Biochemist: What surface of the target does this nanobody cover?

Structural biologist: A patch of loops and neighboring strands on the B30.2/SPRY domain of human TRIM68, an E3 ubiquitin ligase. It mixes tyrosines and aliphatic side chains with charged ones. All the structures and outcomes here are computed predictions, and none comes from a binding experiment.

Biochemist: The target sequence is LKTDCRVLGLREILKTYAADVRLDPDTAYSRLIVSEDRKRVHYGDTNQKLPDNPERFYRYNIVLGSQCISSGRHYWEVEVGDRSEWGLGVCKQNVDRKEVVYLSPHYGFWVIRLRKGNEYRAGTDEYPILSLPVPPRRVGIFVDYEAHDISFYNVTDCGSHIFTFPRYPFPGRLLPYFSPCYSIGTNNTAPLAICSL

The starting nanobody is EVQLVESGGGLVQPGGSLRLSCAASGFTLSKYIMSWVRQAPGKGLEWIGRISFSGKTKYNPSLESLVTISRDNSKNTLYLQMNSLRAEDTATYYCARVNPELGWDDDEFDYWGQGTTVTVSS

Predicted starting complex, target first:
Amino acid sequence: LKTDCRVLGLREILKTYAADVRLDPDTAYSRLIVSEDRKRVHYGDTNQKLPDNPERFYRYNIVLGSQCISSGRHYWEVEVGDRSEWGLGVCKQNVDRKEVVYLSPHYGFWVIRLRKGNEYRAGTDEYPILSLPVPPRRVGIFVDYEAHDISFYNVTDCGSHIFTFPRYPFPGRLLPYFSPCYSIGTNNTAPLAICSL
Amino acid sequence: EVQLVESGGGLVQPGGSLRLSCAASGFTLSKYIMSWVRQAPGKGLEWIGRISFSGKTKYNPSLESLVTISRDNSKNTLYLQMNSLRAEDTATYYCARVNPELGWDDDEFDYWGQGTTVTVSS
């Protein structure tokens, strides 16, 4: 649904599909620190001594949610604050965790990101710049599995639409995707936080 | 070891055509976004265009009618077809791989070739 939320209270409708999303620390890159309640993640100063398990990301600063999406409609919100870099979205359950790839639907990722403090991009072949007149501090993510709909909303700008990926049949189960990106020596230190709805 | 080796440059008459090749080794070319860039003598770098991992192409609008980028996945080779060549197309031509870690920007490359020189003269 591409309708501006300000017109019809679309965000209130989306909140009826609220998902209880929790971070899965077993997927987290070794420098990422996941809070005890599994709702917050930030980039830490030191490598943690973590098991080298197959689900852990090796190269990207990524952590996944533990909820598998295989049907229905799901909505969650993430507080990004005034961070200068972040990435949010979903990925397929069986993405490559160990190798460098483009974070695109071709490789099983449906993500948007903020780069360089002011550059919003969607991870498609075209890698378009997204025009957001109000910088988001809170982002809404909506998945309608059967409709092949993955959409993003700027909660900070009254739920205005950010981006909807071109629709593809999903290749299997999806997981929520979070990247706090790199923080050392930057103003990118506040955690990404999954919001209570 | 990642390598990119351009070939096919040389002397060509104005109005002529030329196809440049870029042989890739150490990686699967079709999994990456690949670009062509050129540098005329005494000038800065000029982006020509790219081909994405999906096969879609994008070109510098000023060159769009003159160039075609393609690839042959069985040979792991990138091509640049140039037509209606002019003296101002005299340059060293490079292929380059777009860095997947830093984003899809056309000017963020992690590997370059050595270049192949095209001279257009009457």

Numbering runs sequentially along each chain, without an antibody scheme, and each trial modifies the best design so far, the parent. What does R50K do in CDR2?

Structural biologist: The predicted effect is neutral, so the parent stays. Binder R50 hydrogen bonds to the backbone of target D125, while the shorter lysine finds no lasting partner. New contacts elsewhere, including a salt bridge from binder K31 to target E99, may compensate.

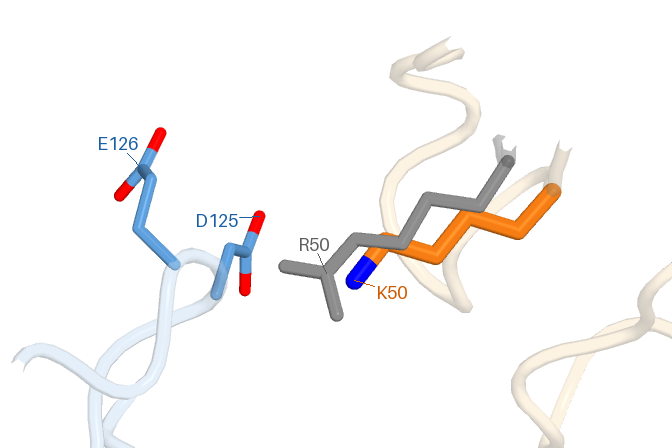
R50K beside target D125 and E126, with the old side chain gray, the new one orange and target residues blue. These views use one predicted model apiece and draw its polar contacts as dashes; the text goes by what most predictions agree on, which may be fewer bonds.

Biochemist: What about P100W, E101V and W104L in CDR3?

Structural biologist: They are expected to hurt and are dropped. In the parent, binder P100 and E101 together cover target Y60, V100 and Y102, while binder W104 lies against target Y102, L103, S104, G123 and Y127. The variant cannot be placed reliably, so its contacts offer no explanation.

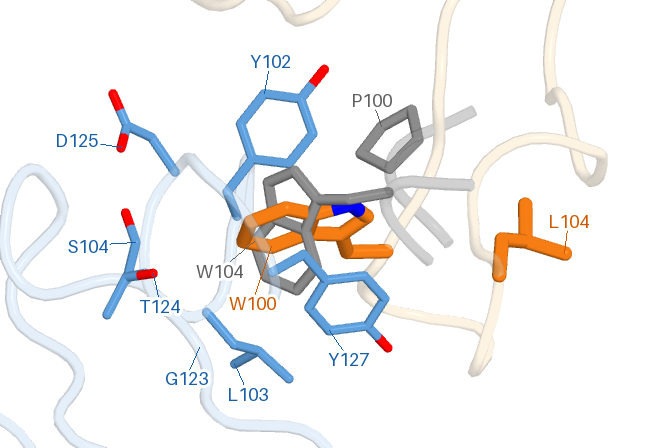
P100W and W104L, with target Y102, L103 and Y127.

Biochemist: And W104Y alone?

Structural biologist: The calculation is indifferent, and tryptophan stays. Tyrosine still meets target Y102 and Y127 and adds a hydrogen bond to the backbone of target L103, suggesting that another aromatic ring can serve here.

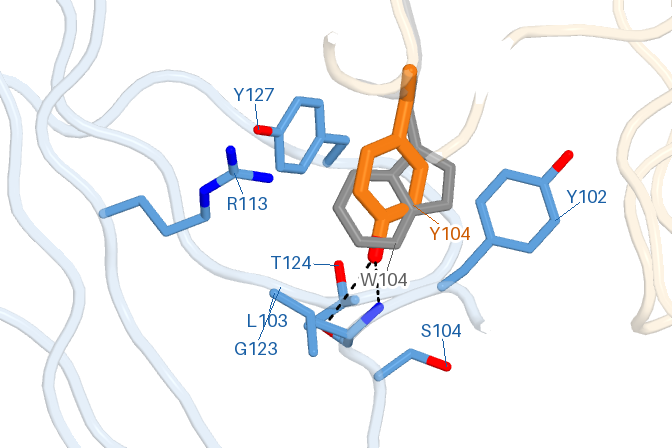
W104Y among target Y102, L103 and Y127.

Biochemist: How do K31R, K56T and E101L fare?

Structural biologist: Their predicted effect is positive, and they make the new parent. Binder R31 keeps the backbone hydrogen bond to target Y107, and K56T gives up a salt bridge to target E126. Binder L101 adds target R59 to the existing contacts with Y60 and V100. Leucine may suit that largely nonpolar patch, though the trial does not isolate it.

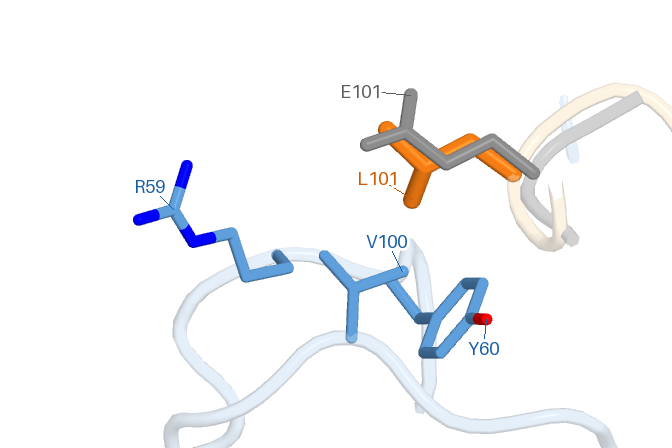
E101L beside target R59, Y60 and V100.

Biochemist: What happens with L101A, G103A and E108G?

Structural biologist: Predicted binding hardly moves, so none is kept. Binder A101 only grazes target Y60 and V100, and E108G removes salt bridges to target R115 and K116. However, binder A103 settles against target Y102 and Y127, where glycine offered little, and binder W104 shifts toward target R113 and R121. Gains and losses may cancel.

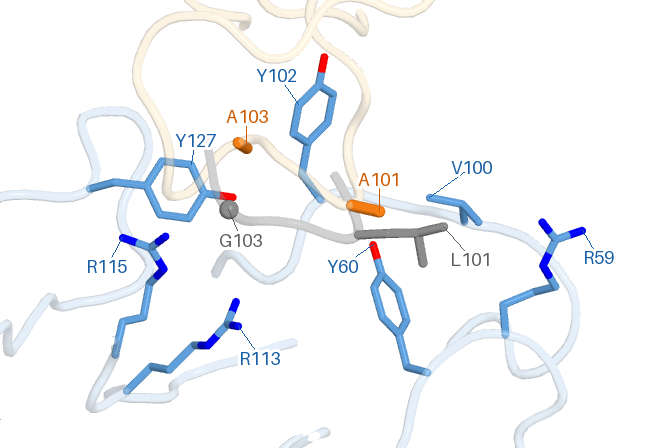
L101A and G103A, with target Y60, V100, Y102 and Y127.

Biochemist: Take L29I, L101P and E108A.

Structural biologist: The calculation disfavors them, and the parent stands. Binder L29 has no stable contact to lose, but the packing of binder L101 and the salt bridges of binder E108 are at stake. Proline might distort CDR3, though the new geometry is too uncertain to tell.

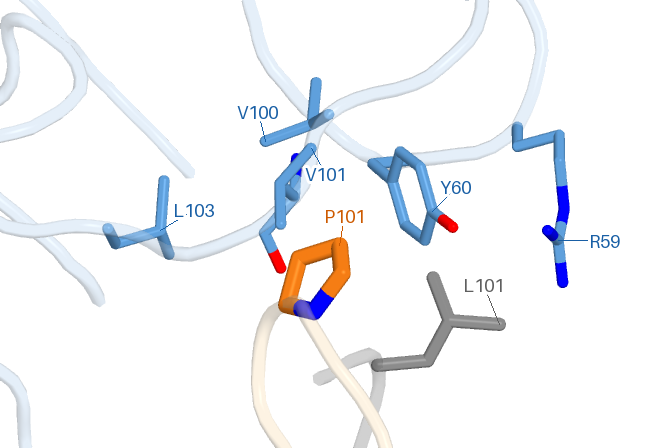
L101P near target R59, Y60 and V100.

Biochemist: And Y32W, P100L and D105K?

Structural biologist: They are predicted to destabilize the complex greatly and are discarded. Binder Y32 and P100 normally rest on target Y102, while binder D105 pairs with target R115, K116 and R121. Lysine could be repelled there, or the larger residues could crowd the interface. No dependable structure emerges to separate these ideas.

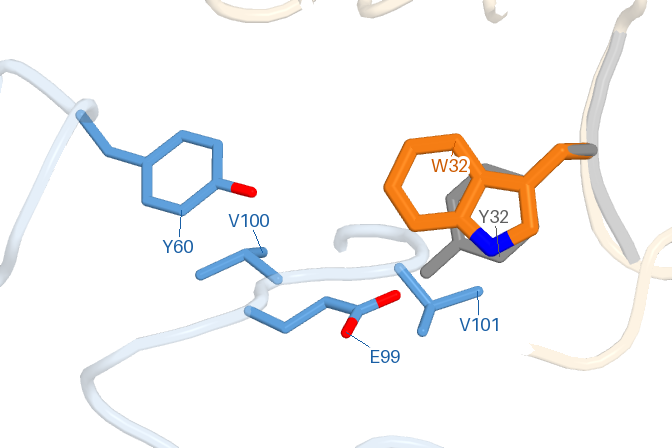
Y32W, with the old binder laid onto the new pose, near target Y60, E99, V100 and V101.

Biochemist: What does S52Y do by itself?

Structural biologist: Its predicted effect is negative, so serine stays. Binder S52 just brushes target D125. The variant's placement is unreliable, but a plausible inference is that a ring needs more room than this spot offers.

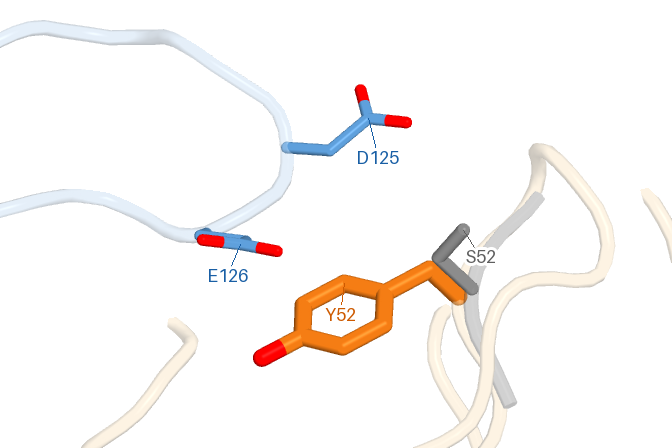
S52Y beside target D125 and E126.

Biochemist: How about L102Q, W104Y and E108Y?

Structural biologist: That set is expected to hurt and is not kept. In the parent, binder L102 makes a backbone hydrogen bond to target R115, binder E108 pairs with target R115 and K116, and binder W104 packs broadly. The new contacts are uncertain. W104Y was tolerated in the earlier parent, so the other changes or the combination may be responsible.

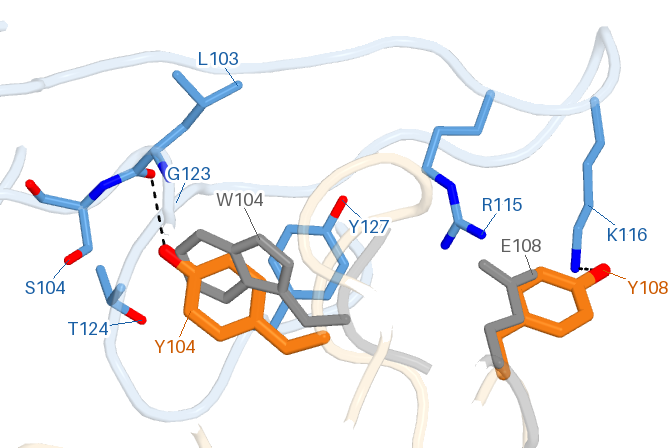
W104Y and E108Y, with target L103, R115, K116 and Y127.

Biochemist: What comes of G103A, D105E and D107N?

Structural biologist: They are predicted to stabilize the complex, and all enter the parent. Binder A103 again meets target Y102 and Y127, while binder W104 trades target Y102 for packing on R113 and a backbone hydrogen bond to R121. Binder E105 lies along target R115 and pairs with it, giving up aspartate's other salt bridges but also its closeness to the like-charged target E119. Binder L102 and E108 lose their bonds to target R115, and binder position 107 has no lasting contact either way.

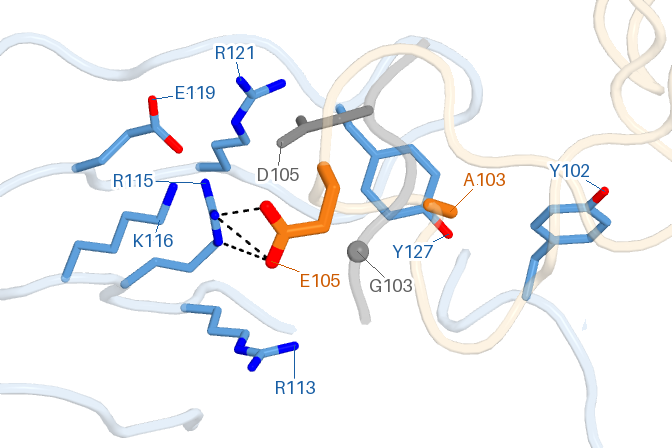
D105E and G103A, with target Y102, R115, E119 and Y127.

Biochemist: And Y32F, F53D and P100Y?

Structural biologist: The predicted effect is strongly negative, and the parent stays. All three original residues touch target Y102. F53D also puts an acid where the ring met target D125, which could cause repulsion, but the variant has no trustworthy placement to confirm it.

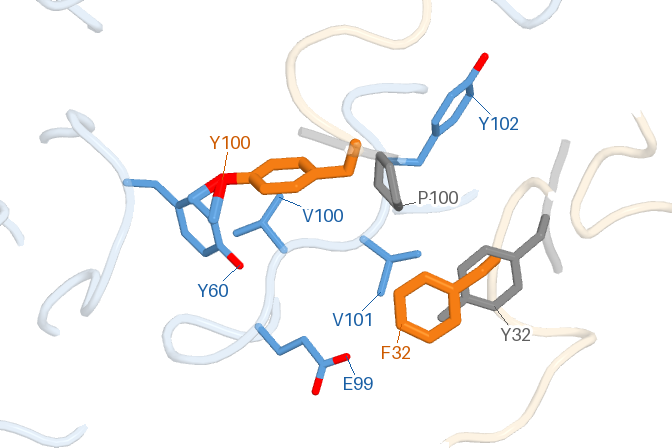
P100Y and Y32F near target V100, V101 and Y102.

Biochemist: What if E105D restores the aspartate alone?

Structural biologist: It is disfavored by the calculation, so glutamate remains. Binder D105 pairs with target K116 as well as R115, but sits near target E119 again, and binder D106 loses its salt bridge to target R121. Glutamate's extra length may position the charge more comfortably on this mixed surface.

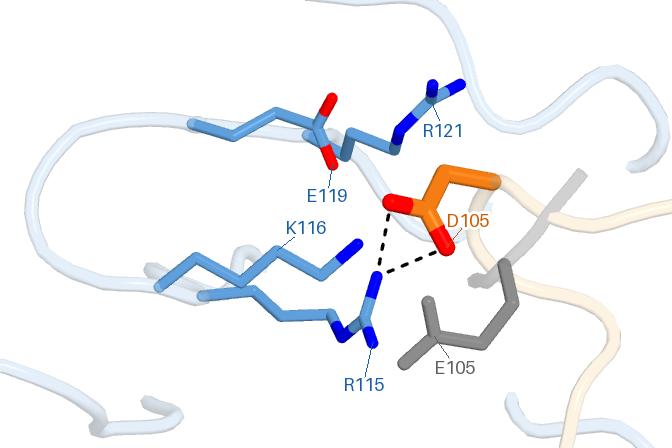
E105D among target R115, K116, E119 and R121.

Biochemist: And its neighbor, with D106I?

Structural biologist: It is expected neither to help nor to hurt, and is not adopted. Isoleucine replaces the salt bridge to target R121 with packing on the same residue. Arginine offers a hydrocarbon stem as well as a charge, which may explain the even trade.

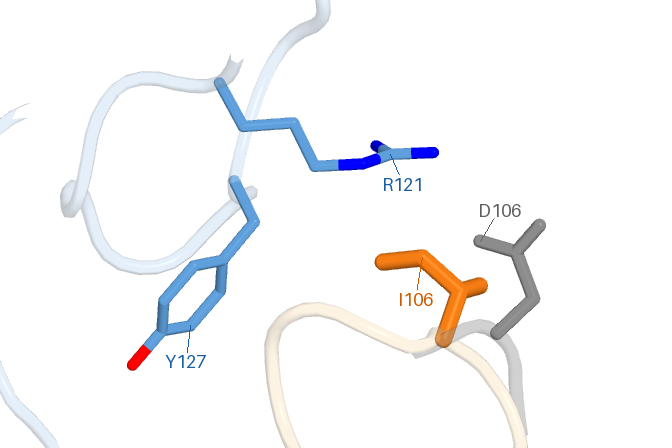
D106I beside target R121 and Y127.

Biochemist: What does L102R do?

Structural biologist: It is slightly favored by the calculation and joins the parent. Neither leucine nor arginine holds a contact with the target here, so the interface does not explain this small gain.

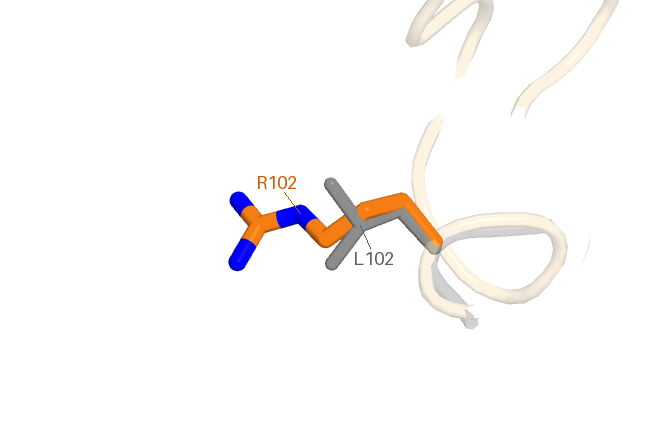
L102R, with no target residue close enough to draw.

Biochemist: How do L101E, E105D and E108A fare together?

Structural biologist: The predicted effect is about nil, leaving the parent unchanged. Binder E101 still lies on target Y60 and V100 and adds a salt bridge to target R59. Binder D105 keeps the charge pairing with target R115 but loses the packing, and binder position 108 stays unengaged. Opposing effects could be hidden in the total.

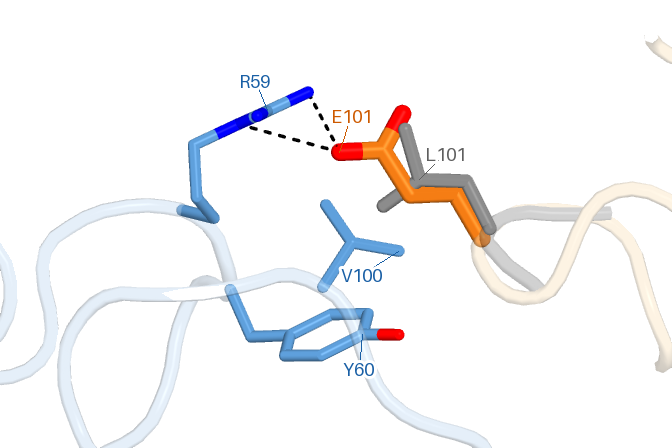
L101E with target R59, Y60 and V100.

Biochemist: What about W104T?

Structural biologist: It is expected to hurt severely, so tryptophan is retained. Binder W104 now spans target L103, V111, R113, R121, A122, G123 and Y127. The variant's binding mode is unresolved, but threonine is probably far too small to fill that space.

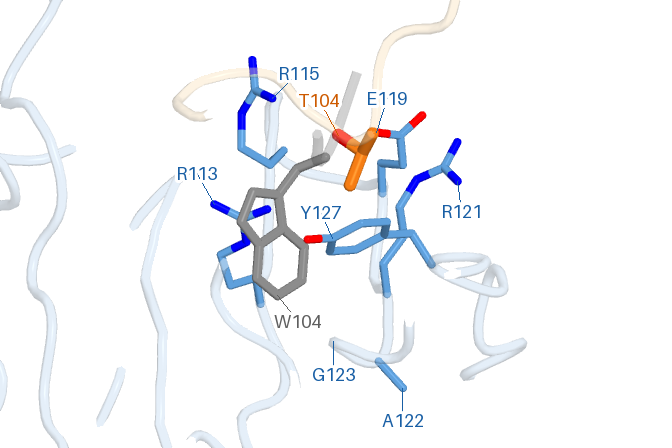
W104T among target R113, R121, A122, G123 and Y127.

Biochemist: And E108A on its own?

Structural biologist: It is predicted to stabilize the complex and is carried forward. Neither side chain engages the target steadily in this parent. Binder T56 regains packing on target E126, but the contacts give no clear cause for the benefit.

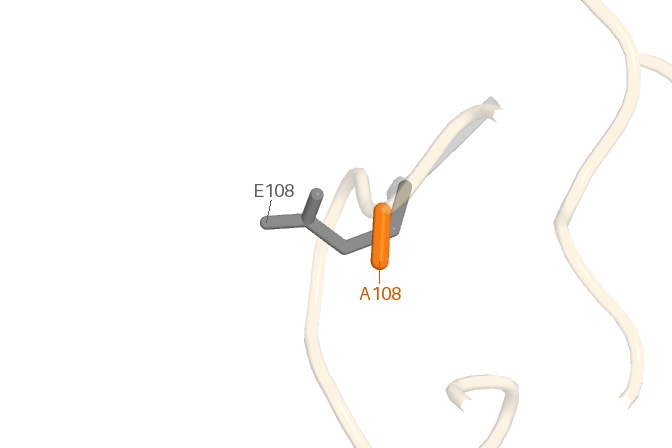
E108A, with no target residue within drawing range.

Biochemist: From there, what do R31K, L101E and E105D do?

Structural biologist: Their predicted effect is negative, and they are dropped. Binder K31 keeps the backbone hydrogen bond to target Y107 but loses arginine's packing on it. Binder E101 and D105 form salt bridges to target R59 and R115, respectively, yet the shorter acid no longer packs on R115. The result fits the earlier cost of E105D, though the other changes may contribute.

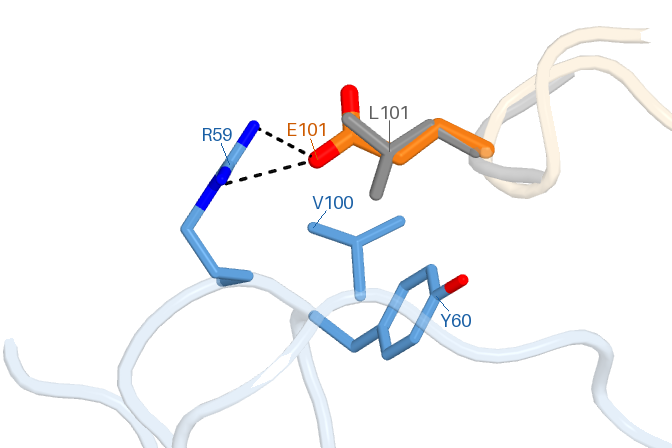
L101E next to target R59, Y60 and V100.

Biochemist: What happens with F53T, L101Y and D106Q?

Structural biologist: The calculation strongly disfavors them, and the parent stays. Binder F53 covers target Y102, S104, H106, Y107 and D125, whereas threonine only hydrogen bonds to D125. Binder Y101 keeps leucine's partners, and D106Q loses the salt bridge to target R121. Since D106I gave up that bridge without a penalty, the missing ring is the likelier cause, although it is not isolated.

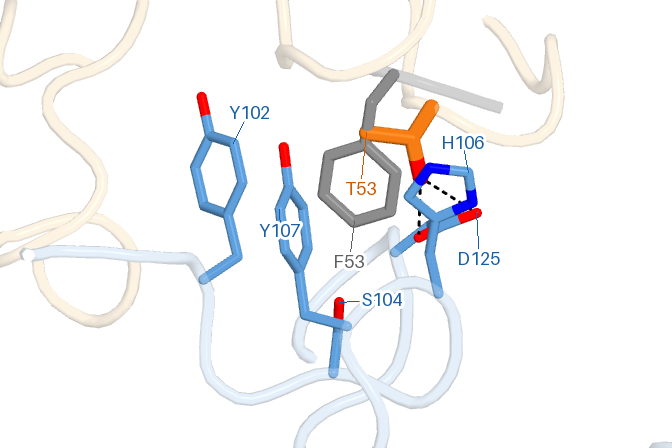
F53T with target Y102, S104, H106, Y107 and D125.

Biochemist: Which design is best overall?

Structural biologist: The one carrying K31R, K56T, E101L, L102R, G103A, D105E, D107N and E108A. The calculation favors it far above the start, with moderate confidence in its interface.

Its sequence is EVQLVESGGGLVQPGGSLRLSCAASGFTLSRYIMSWVRQAPGKGLEWIGRISFSGTTKYNPSLESLVTISRDNSKNTLYLQMNSLRAEDTATYYCARVNPLRAWEDNAFDYWGQGTTVTVSS

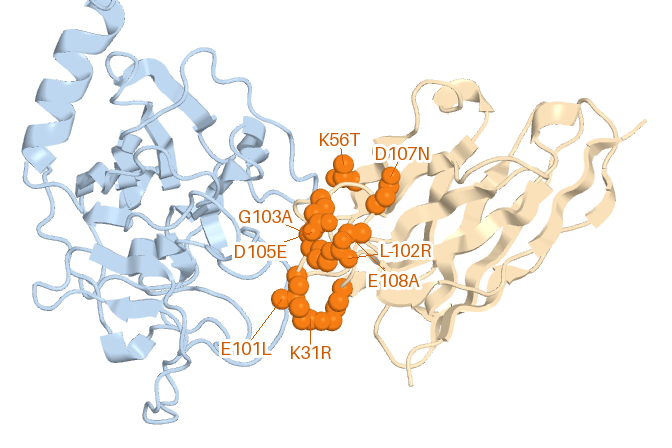
The whole final complex, with the target pale blue, the binder pale orange and side chains that differ from the start as orange spheres.

Biochemist: So what does this target want from a binder?

Structural biologist: The predictions favor a large aromatic at binder position 104, with tryptophan reaching across the target's strands to Y127. They also favor surrounding target Y102 with binder Y32, I33, F53, P100 and A103, supported by backbone hydrogen bonds from binder I33 and V98. Leucine at binder 101 and arginine at binder 31 extend the packing to target Y60 and Y107, respectively, though the evidence for them comes from grouped changes.

On the polar side, the preferred design sets small hydroxyl side chains, binder S52, S54 and T56, around target D125. Glutamate is favored over aspartate at binder 105, facing target R115, while binder 106 can meet target R121 with either aspartate or isoleucine. Alanine at binder 108 and, slightly, arginine at binder 102 are expected to help without direct contacts.

The predictions argue against a small residue at binder 104 or a bulky one at binder 52. Less certainly, they discourage removing the ring at binder 53, enlarging binder P100 or putting a positive charge at binder 105. Extra salt bridges alone are a poor guide to predicted binding on this surface.